# Substitutions in a minibinder against Ribosome biogenesis GTPase A

Target, Ribosome biogenesis GTPase A: MTNEIQWYPGHIAKAEKALAEQLKLVDVVLEVRDARIPLATHHPRVPEWVGSKTRVLILNRVDAIPPAVRQLWQQWFKSRGETVYFTNAKDGNGVGQVLQVAQRAGDEINQRRKNRGLLARPVRAAAIGFPNVGKSALINRLLKRRIVVSEARPGVTRQLRWVRISDRVELLDAPGVIPTKLEDQAAAIKLAICDDIGDAAYDSYQVAVIFIDLLQELMATAPELMPENPLSRYKIDSLGMTGEEFVYELSAKRDRGDLERTARQILIDFRKGILGTVPLELPPN

Starting minibinder: MSEEEEEEVEEIVEFLLEFFDFILSFFELLEERDFNNEDVDELYQHYDNFDNHLYYYYFSGDLRFLRGAIRSYFKMRKLVVRIIRQLLRR

Co-folded model of the target and the binder:
């Protein structure tokens, strides 16, 4: 019996088809990922959906990773020919730069339109990403920066909303989408740890156990990039413990052996930053 | 709107999106051949109307935009045939 994280591909395939259709009508794609797991929050079909359009790669939740890890990701993406933008959507850090990049892409598009005898129009941007990567918070920050109040046009419930951010930018709020096939269970577990997996069901005990195993491995291999003593708040000597041993011992200590309750609390503590700034991924060599 | 009517609208939109892909490829062909005239200029204007109406339909759900996209499609189809005849005569 496996404890794999599973999705129901029929609903996901319909959402992917709808997204692909809508992206045909936009000029710029804002790809939003979670800075704690930039690789796990990369949808494998994004290159196909973007095609030759301008793509702005955004790592949100920059406050959840150490500055040294931010620099490592920036260098790693740059070495691959990519510019990455870091945002903290909760406080708005980095959001103005994202808007400026979208506006510059719009200037290029409008030059081509002028060459064809067409009037300039606002650039059409769409924000895409996994559920809960902070895409909605980013959009709300972009809305707070608007100079001209744009009115959302009413639509049917299955239509996406778009908002005119400025005279120069219209933004389409696309729903979060996960892949129809998930063959990388390590990535799926990282999505679950960060709560970036939408409505997918997962076993909190299994996810918490693997989170502790991953944290212990990162502390052993890259201690300078990790918080000092992230498990010390639990007052358990965690040295050499597996995730199973740690969750079992903590449950006995604090939750009368209720493994599921203990697991959920560990994940909440991580997600709230109580364990410190814990990157779950480091750039590959 | 009934489920049958919604399904019919979805089929129409899928068709228009397939034409959207075609017309973009057609423009690339015209650019490669350095083919420009008043018919090409008019085709681009109808494409702009088509693109805008389809975009606003997707956002609003207002069928008047979909009808506008359909009207632009028919005007573009007519021009595409005319331009192809011009290309074949060269």
């Amino acid at each position: 019996m496996t404890n794999e994280i599973q999705w129901y591909p029929g609903h996901i395939a319909k959402a992917e088809k709808a997204l692909a259709e809508q992206l045909k009508l936009v000029d710029v794609v804002l790809e939003v990922r979670d800075a704690r797991i930039p690789l796990a929050t990369h949808h494998p079909r994004v290159p196909e959906w973007v095609g030759s359009k301008t793509r702005v790669l955004i790592l949100n939740r920059v406050d959840a990773i150490p500055p040294a890890v931010r620099q490592l990701w920036q260098q790693w993406f740059k070495s691959r020919g990519e510019t990455v933008y870091f945002t903290n959507a909760k406080d708005g850090n980095g959001v103005g730069q994202v808007l400026q990049v979208a506006q510059r892409a719009g200037d290029e598009i409008n030059q081509r339109r002028k060459n064809r005898g067409l009037l300039a129009r606002p650039v059409r941007a769409a924000a895409i990403g996994f559920p809960n990567v902070g895409k909605s918070a980013l959009i709300n920050r972009l809305l707070k920066r608007r100079i001209v109040v744009s009115e959302a046009r009413p639509g049917v419930t299955r239509q996406l909303r778009w908002v005119r951010i400025s005279d120069r930018v219209e933004l389409l709020d696309a729903p979060g989408v996960i892949p129809t096939k998930l063959e990388d269970q390590a990535a799926a577990i990282k999505l679950a740890i960060c709560d970036d997996i939408g409505d997918a069901a997962y076993d909190s005990y299994q996810v918490a156990v693997i989170f502790i195993d991953l944290l212990q491995e990162l502390m052993a291999t890259a201690p300078e990039l990790m918080p000092e003593n992230p498990l010390s708040r639990y007052k358990i000597d965690s040295l050499g413990m597996t995730g199973e041993e740690f969750v079992y011992e903590l449950s006995a200590k604090r939750d009368r052996g209720d493994l599921e309750r203990t697991a959920r609390q560990i994940l909440i503590d991580f997600r709230k930053g109580i364990l410190g700034t814990v990157p779950l991924e480091l750039p590959p060599n | 709107m009934s489920e049958e009517e919604e399904e019919e609208v979805e089929e129409i939109v899928e068709f228009l999106l397939e034409f959207f892909d075609f017309i973009l490829s057609f423009f690339e062909l015209l650019e490669e051949r350095d083919f420009n005239n008043e018919d090409v200029d008019e085709l681009y204007q109808h494409y702009d109307n088509f693109d805008n109406h389809l975009y606003y339909y997707y956002f609003s759900g207002d069928l008047r935009f979909l009808r506008g996209a359909i009207r632009s499609y028919f005007k573009m189809r007519k021009l595409v045939v005319r331009i192809i005849r011009q290309l074949l005569r060269r």

All structures and binding effects described here were predicted by computation, not measured.

## Step 1: Glu31Gln and Tyr58Asn

With Glu31Gln and Tyr58Asn, the modelled interface deteriorated sharply, and no reliable pose emerged. Binder Glu31, in a loop, had formed a salt bridge with target Arg116, while Tyr58 in helix 3 had hydrogen-bonded to target Glu21 and packed against Gln22 and Leu25. Losing the charge, the ring or both may have been responsible. The starting sequence remained the working design.

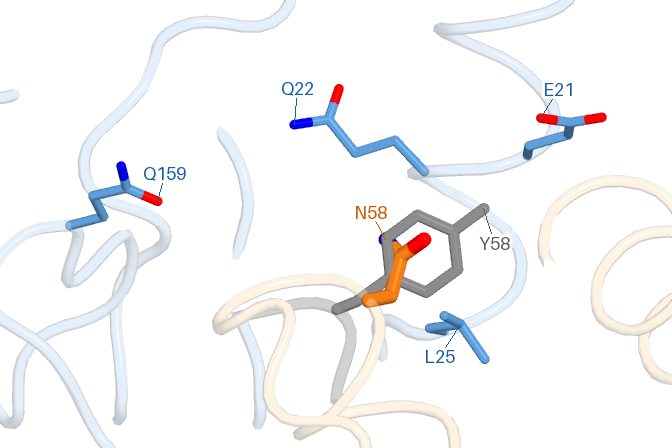
Binder Tyr58Asn (old side chain gray, new orange) beside target Glu21, Gln22 and Leu25 (blue). Here and below, any dashes link polar atoms that lie close in one sampled model; the text goes by what most predictions agree on, which may be fewer bonds.

## Step 2: Glu31Leu and Ser60Ala

Glu31Leu with Ser60Ala also made the modelled interface deteriorate severely, and the pair was dropped. The binder could not be placed with confidence. Leucine cannot pair with target Arg116, a likelier cost than changing Ser60, which had only grazed target Arg153 and Gly155.

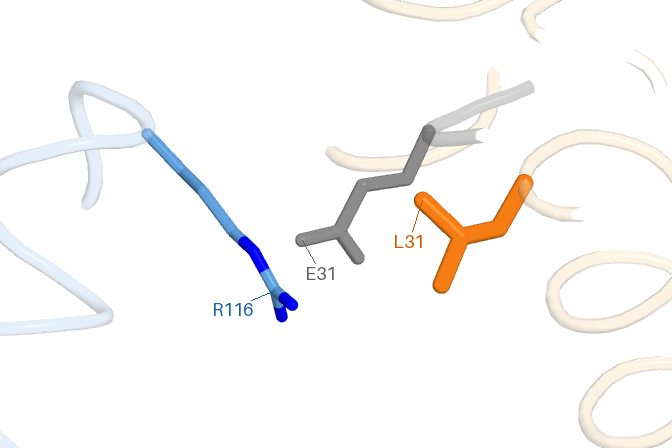
Binder Glu31Leu with target Arg116.

## Step 3: Asn52Gln and Leu54Trp

The modelled interface deteriorated greatly under Asn52Gln and Leu54Trp, which were discarded. In helix 3, Asn52 had hydrogen-bonded to target Arg124 and Leu54 had rested on target Leu25. No dependable pose resulted, perhaps because tryptophan was too bulky; glutamine retains an amide for hydrogen bonding.

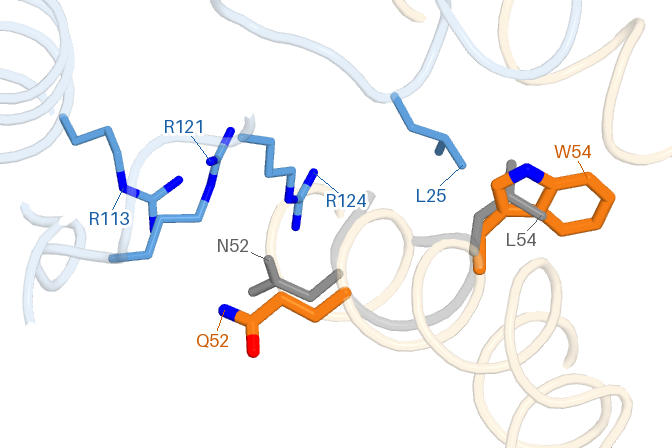
Binder Asn52Gln and Leu54Trp near target Leu25 and Arg124.

## Step 4: Tyr55Ile and Ser60Leu

Tyr55Ile and Ser60Leu brought another steep deterioration of the modelled interface and were not kept. Binder Tyr55 had lain against target Arg124 and hydrogen-bonded to Glu170. Isoleucine, branched close to the backbone, may have fitted poorly, or leucine may have crowded the target's Arg153 loop. The uncertain pose left this unresolved.

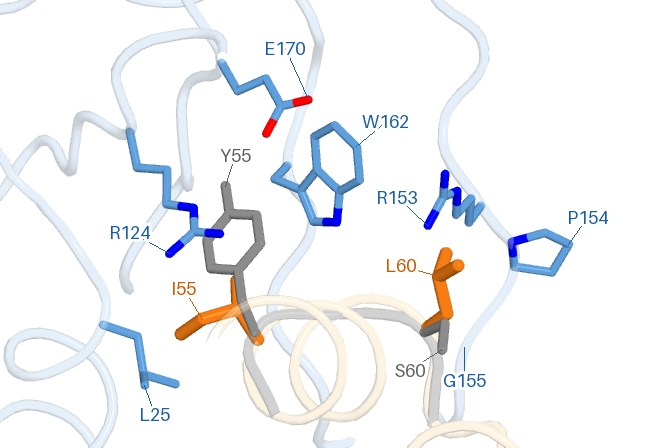
Binder Tyr55Ile and Ser60Leu, overlaid on the earlier pose, near target Arg124, Arg153 and Glu170.

## Step 5: Asn52Gln and Tyr58Phe

When Asn52Gln was paired with Tyr58Phe, the modelled interface improved, giving a new working design. Binder Gln52 kept the hydrogen bond to target Arg124. Phe58 gave up the bond to target Glu21 but still packed on Gln22 and Leu25, suggesting that the ring mattered more than its hydroxyl. Neither substitution could be credited alone, although glutamine's acceptance here pointed to Leu54Trp as the problem in step 3.

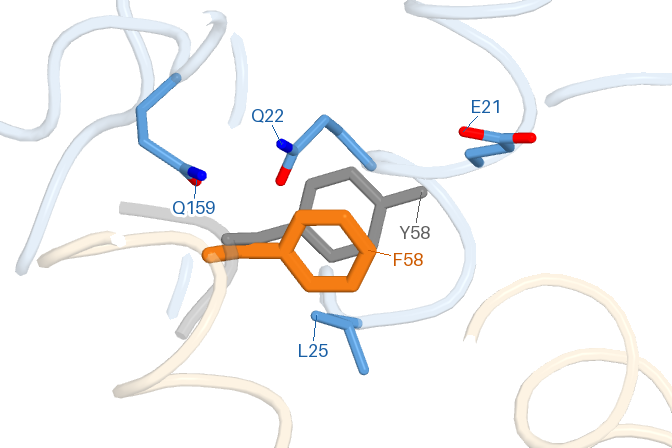
Binder Tyr58Phe beside target Glu21, Gln22 and Leu25.

## Step 6: Glu31Gln and Ser60Ala

Combining Glu31Gln and Ser60Ala caused the modelled interface to deteriorate drastically, so the working design stood. No credible pose remained. As in steps 1 and 2, the binder lost an acid facing target Arg116, a plausible shared cause, though Ser60's slight contact with target Arg153 could not be dismissed.

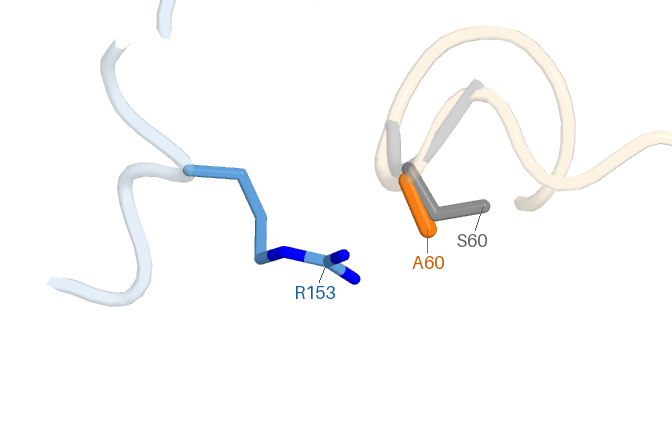
Binder Ser60Ala, overlaid on the earlier pose, near target Arg153.

## Step 7: Tyr44Phe and Tyr55Gln

After Tyr44Phe and Tyr55Gln, the modelled interface deteriorated heavily, and both were set aside. In helix 3, Tyr44 had packed on target Arg116, and Tyr55 on target Arg124 and Trp162, with a hydrogen bond to Glu170. The variant's placement was unreliable. Phenylalanine preserves a ring, so the loss of nonpolar surface at 55 seemed the stronger suspect.

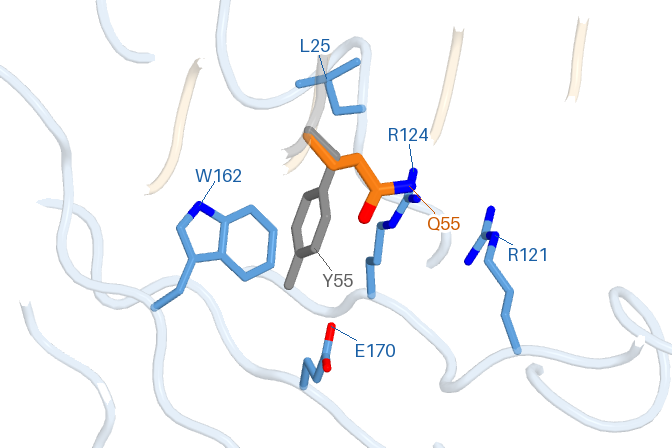
Binder Tyr55Gln, overlaid on the earlier pose, near target Arg124, Trp162 and Glu170.

## Step 8: Tyr44Gln, Asp51Asn, Leu54Phe and Phe59Ser

Together, Tyr44Gln, Asp51Asn, Leu54Phe and Phe59Ser produced a large deterioration in the modelled interface and were rejected. They removed the charge pairing with target Arg121 and Arg124, enlarged the side chain facing target Leu25, and took away rings that had met target Arg116, Glu151 and Trp162. Any of these could have cost the binder its defined pose.

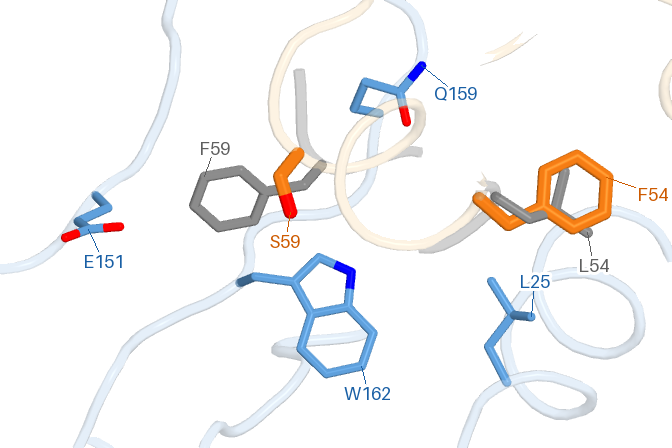
Binder Phe59Ser and Leu54Phe, overlaid on the earlier pose, near target Leu25, Glu151 and Trp162.

## Step 9: Glu14Trp and Phe27Tyr

The modelled interface deteriorated badly with Glu14Trp and Phe27Tyr, leaving the working design unchanged. These helix 1 positions had only brushed target Lys17 and Arg116, respectively, so their contacts did not explain why a convincing pose was lost.

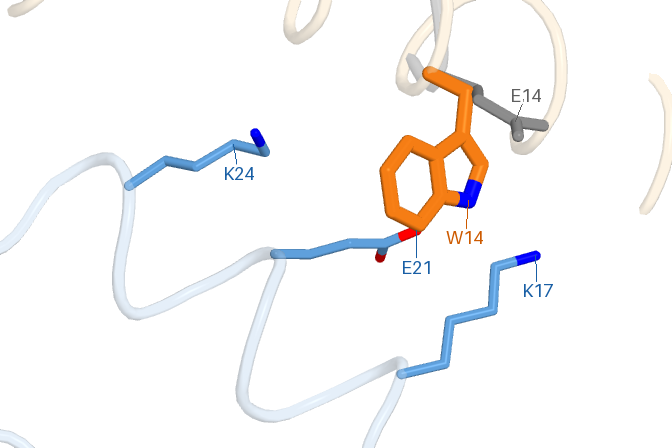
Binder Glu14Trp, overlaid on the earlier pose, near target Lys17, Glu21 and Lys24.

## Step 10: Tyr44Ile and Ser60Thr

Tyr44Ile and Ser60Thr were discarded after the modelled interface deteriorated sharply. Binder Tyr44 had offered target Arg116 a flat face that isoleucine lacks, while Ser60 had scarcely reached target Arg153. Both replacements are beta-branched and may have strained helix 3, but there was no trustworthy pose to inspect.

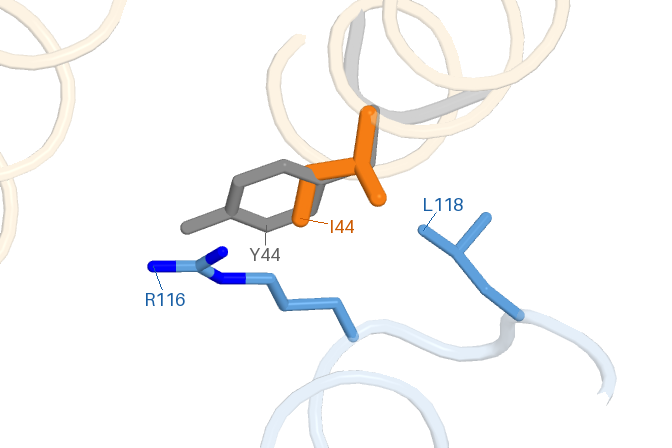
Binder Tyr44Ile, overlaid on the earlier pose, near target Arg116 and Leu118.

## Step 11: Asp41Arg and Phe59Lys

With Asp41Arg and Phe59Lys, the modelled interface improved, and both entered the working design. Binder Phe59 had packed on target Glu151 and Trp162. Lys59 kept the Trp162 contact and formed a salt bridge with target Glu170, probably because it combines a long hydrocarbon stem with a positive tip. Position 41 made no consistent contact before or after, although an indirect contribution remained possible.

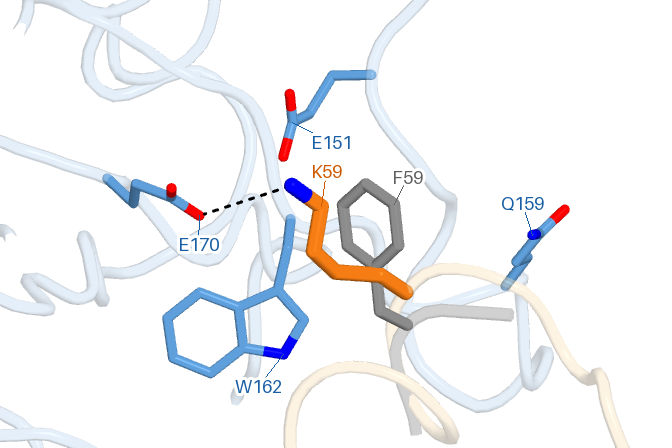
Binder Phe59Lys with target Glu151, Trp162 and Glu170.

## Step 12: Glu18Asp, Phe19Glu, Tyr55Leu and Tyr57Trp

Glu18Asp, Phe19Glu, Tyr55Leu and Tyr57Trp improved the modelled interface and were all carried forward. Binder Leu55 lost tyrosine's contacts with target Glu170, but retained packing on Arg124 and Trp162 and added Leu25. Nonpolar shape thus seemed more important than the hydroxyl. Binder Trp57 reached target Val156, whereas Tyr57 had held no steady contact. Positions 18 and 19 still had none.

Contacts also shifted elsewhere. Binder Glu32 replaced Glu31 as the partner of target Arg116, Phe35 packed against that arginine, and Arg41 hydrogen-bonded to the backbone of target Asn115. Binder Gln45 lost its bond to the target's Gly117 backbone, and Asp51 its salt bridge to target Arg121. The gain could not be assigned to one substitution.

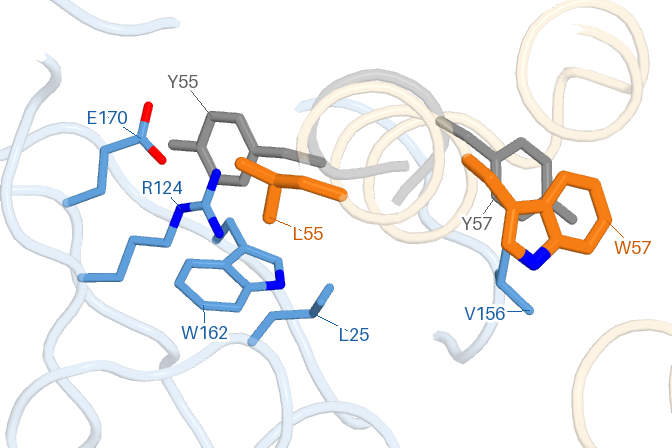
Binder Tyr55Leu and Tyr57Trp with target Leu25, Arg124, Val156 and Trp162.

## Step 13: Phe35Gln and Asp48Tyr

Under Phe35Gln and Asp48Tyr, the modelled interface deteriorated steeply, and neither was retained. Phe35 in helix 2 had lain against target Arg116; Asp48 in helix 3 had paired with target Arg113 and touched Leu118. The pose became uncertain, plausibly because both a ring and an acid suited to these arginines were gone.

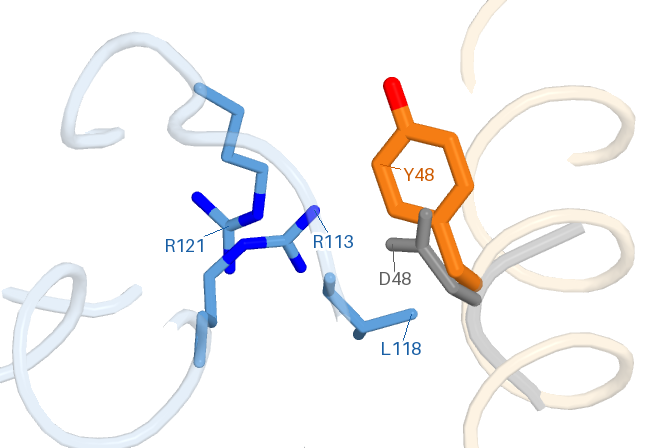
Binder Asp48Tyr, overlaid on the earlier pose, near target Arg113 and Leu118.

## Step 14: Phe35Leu, Tyr44Met, Leu54Arg and Leu55Ile

Phe35Leu, Tyr44Met, Leu54Arg and Leu55Ile made the modelled interface deteriorate severely and were dropped. The binder lost its rings against target Arg116, gained a charge at the position facing target Leu25, and changed shape where it had met target Arg124 and Trp162. Without a secure pose, these possible costs could not be separated.

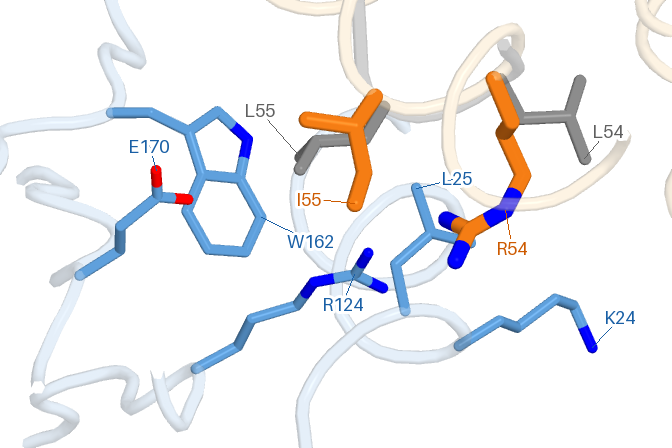
Binder Leu55Ile and Leu54Arg, overlaid on the earlier pose, near target Leu25, Arg124 and Trp162.

## What the predictions favor

The best design came from step 12 and included the substitutions from steps 5 and 11. Its modelled interface was confidently placed and greatly improved over the start.

Final minibinder: MSEEEEEEVEEIVEFLLDEFDFILSFFELLEERDFNNEDVRELYQHYDNFDQHLLYWFKSGDLRFLRGAIRSYFKMRKLVVRIIRQLLRR

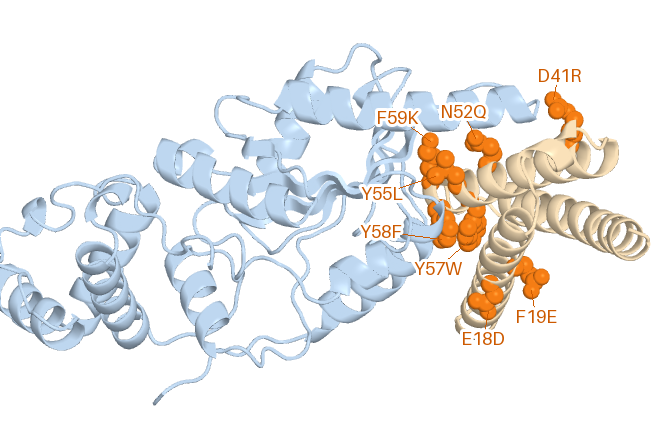
The final complex, with the target pale blue, the binder pale orange and side chains changed from the start as orange spheres.

The predictions favored nonpolar packing around target Leu25, supplied by binder Phe20, Leu54, Leu55 and Phe58. Nearby, target Val156 accepted the rings of binder Trp57 and Phe58, plus a backbone hydrogen bond from position 58. Binder Lys59 suited target Trp162 and Glu170 together.

The target's basic residues favored acids: binder Glu14 for Lys17, Asp21 for Lys24, Glu32 for Arg116, Asp48 for Arg113 and Asp51 for Arg124. Target Arg116 also drew packing from binder Phe35, Arg41 and Tyr44.

Substitutions to treat warily were those neutralizing the binder's interface acids, removing rings at 35, 44 or 58, enlarging Leu54, placing isoleucine or glutamine at 55, or replacing Ser60. Each was tried only alongside others, so these cautions are inferences from combined predictions.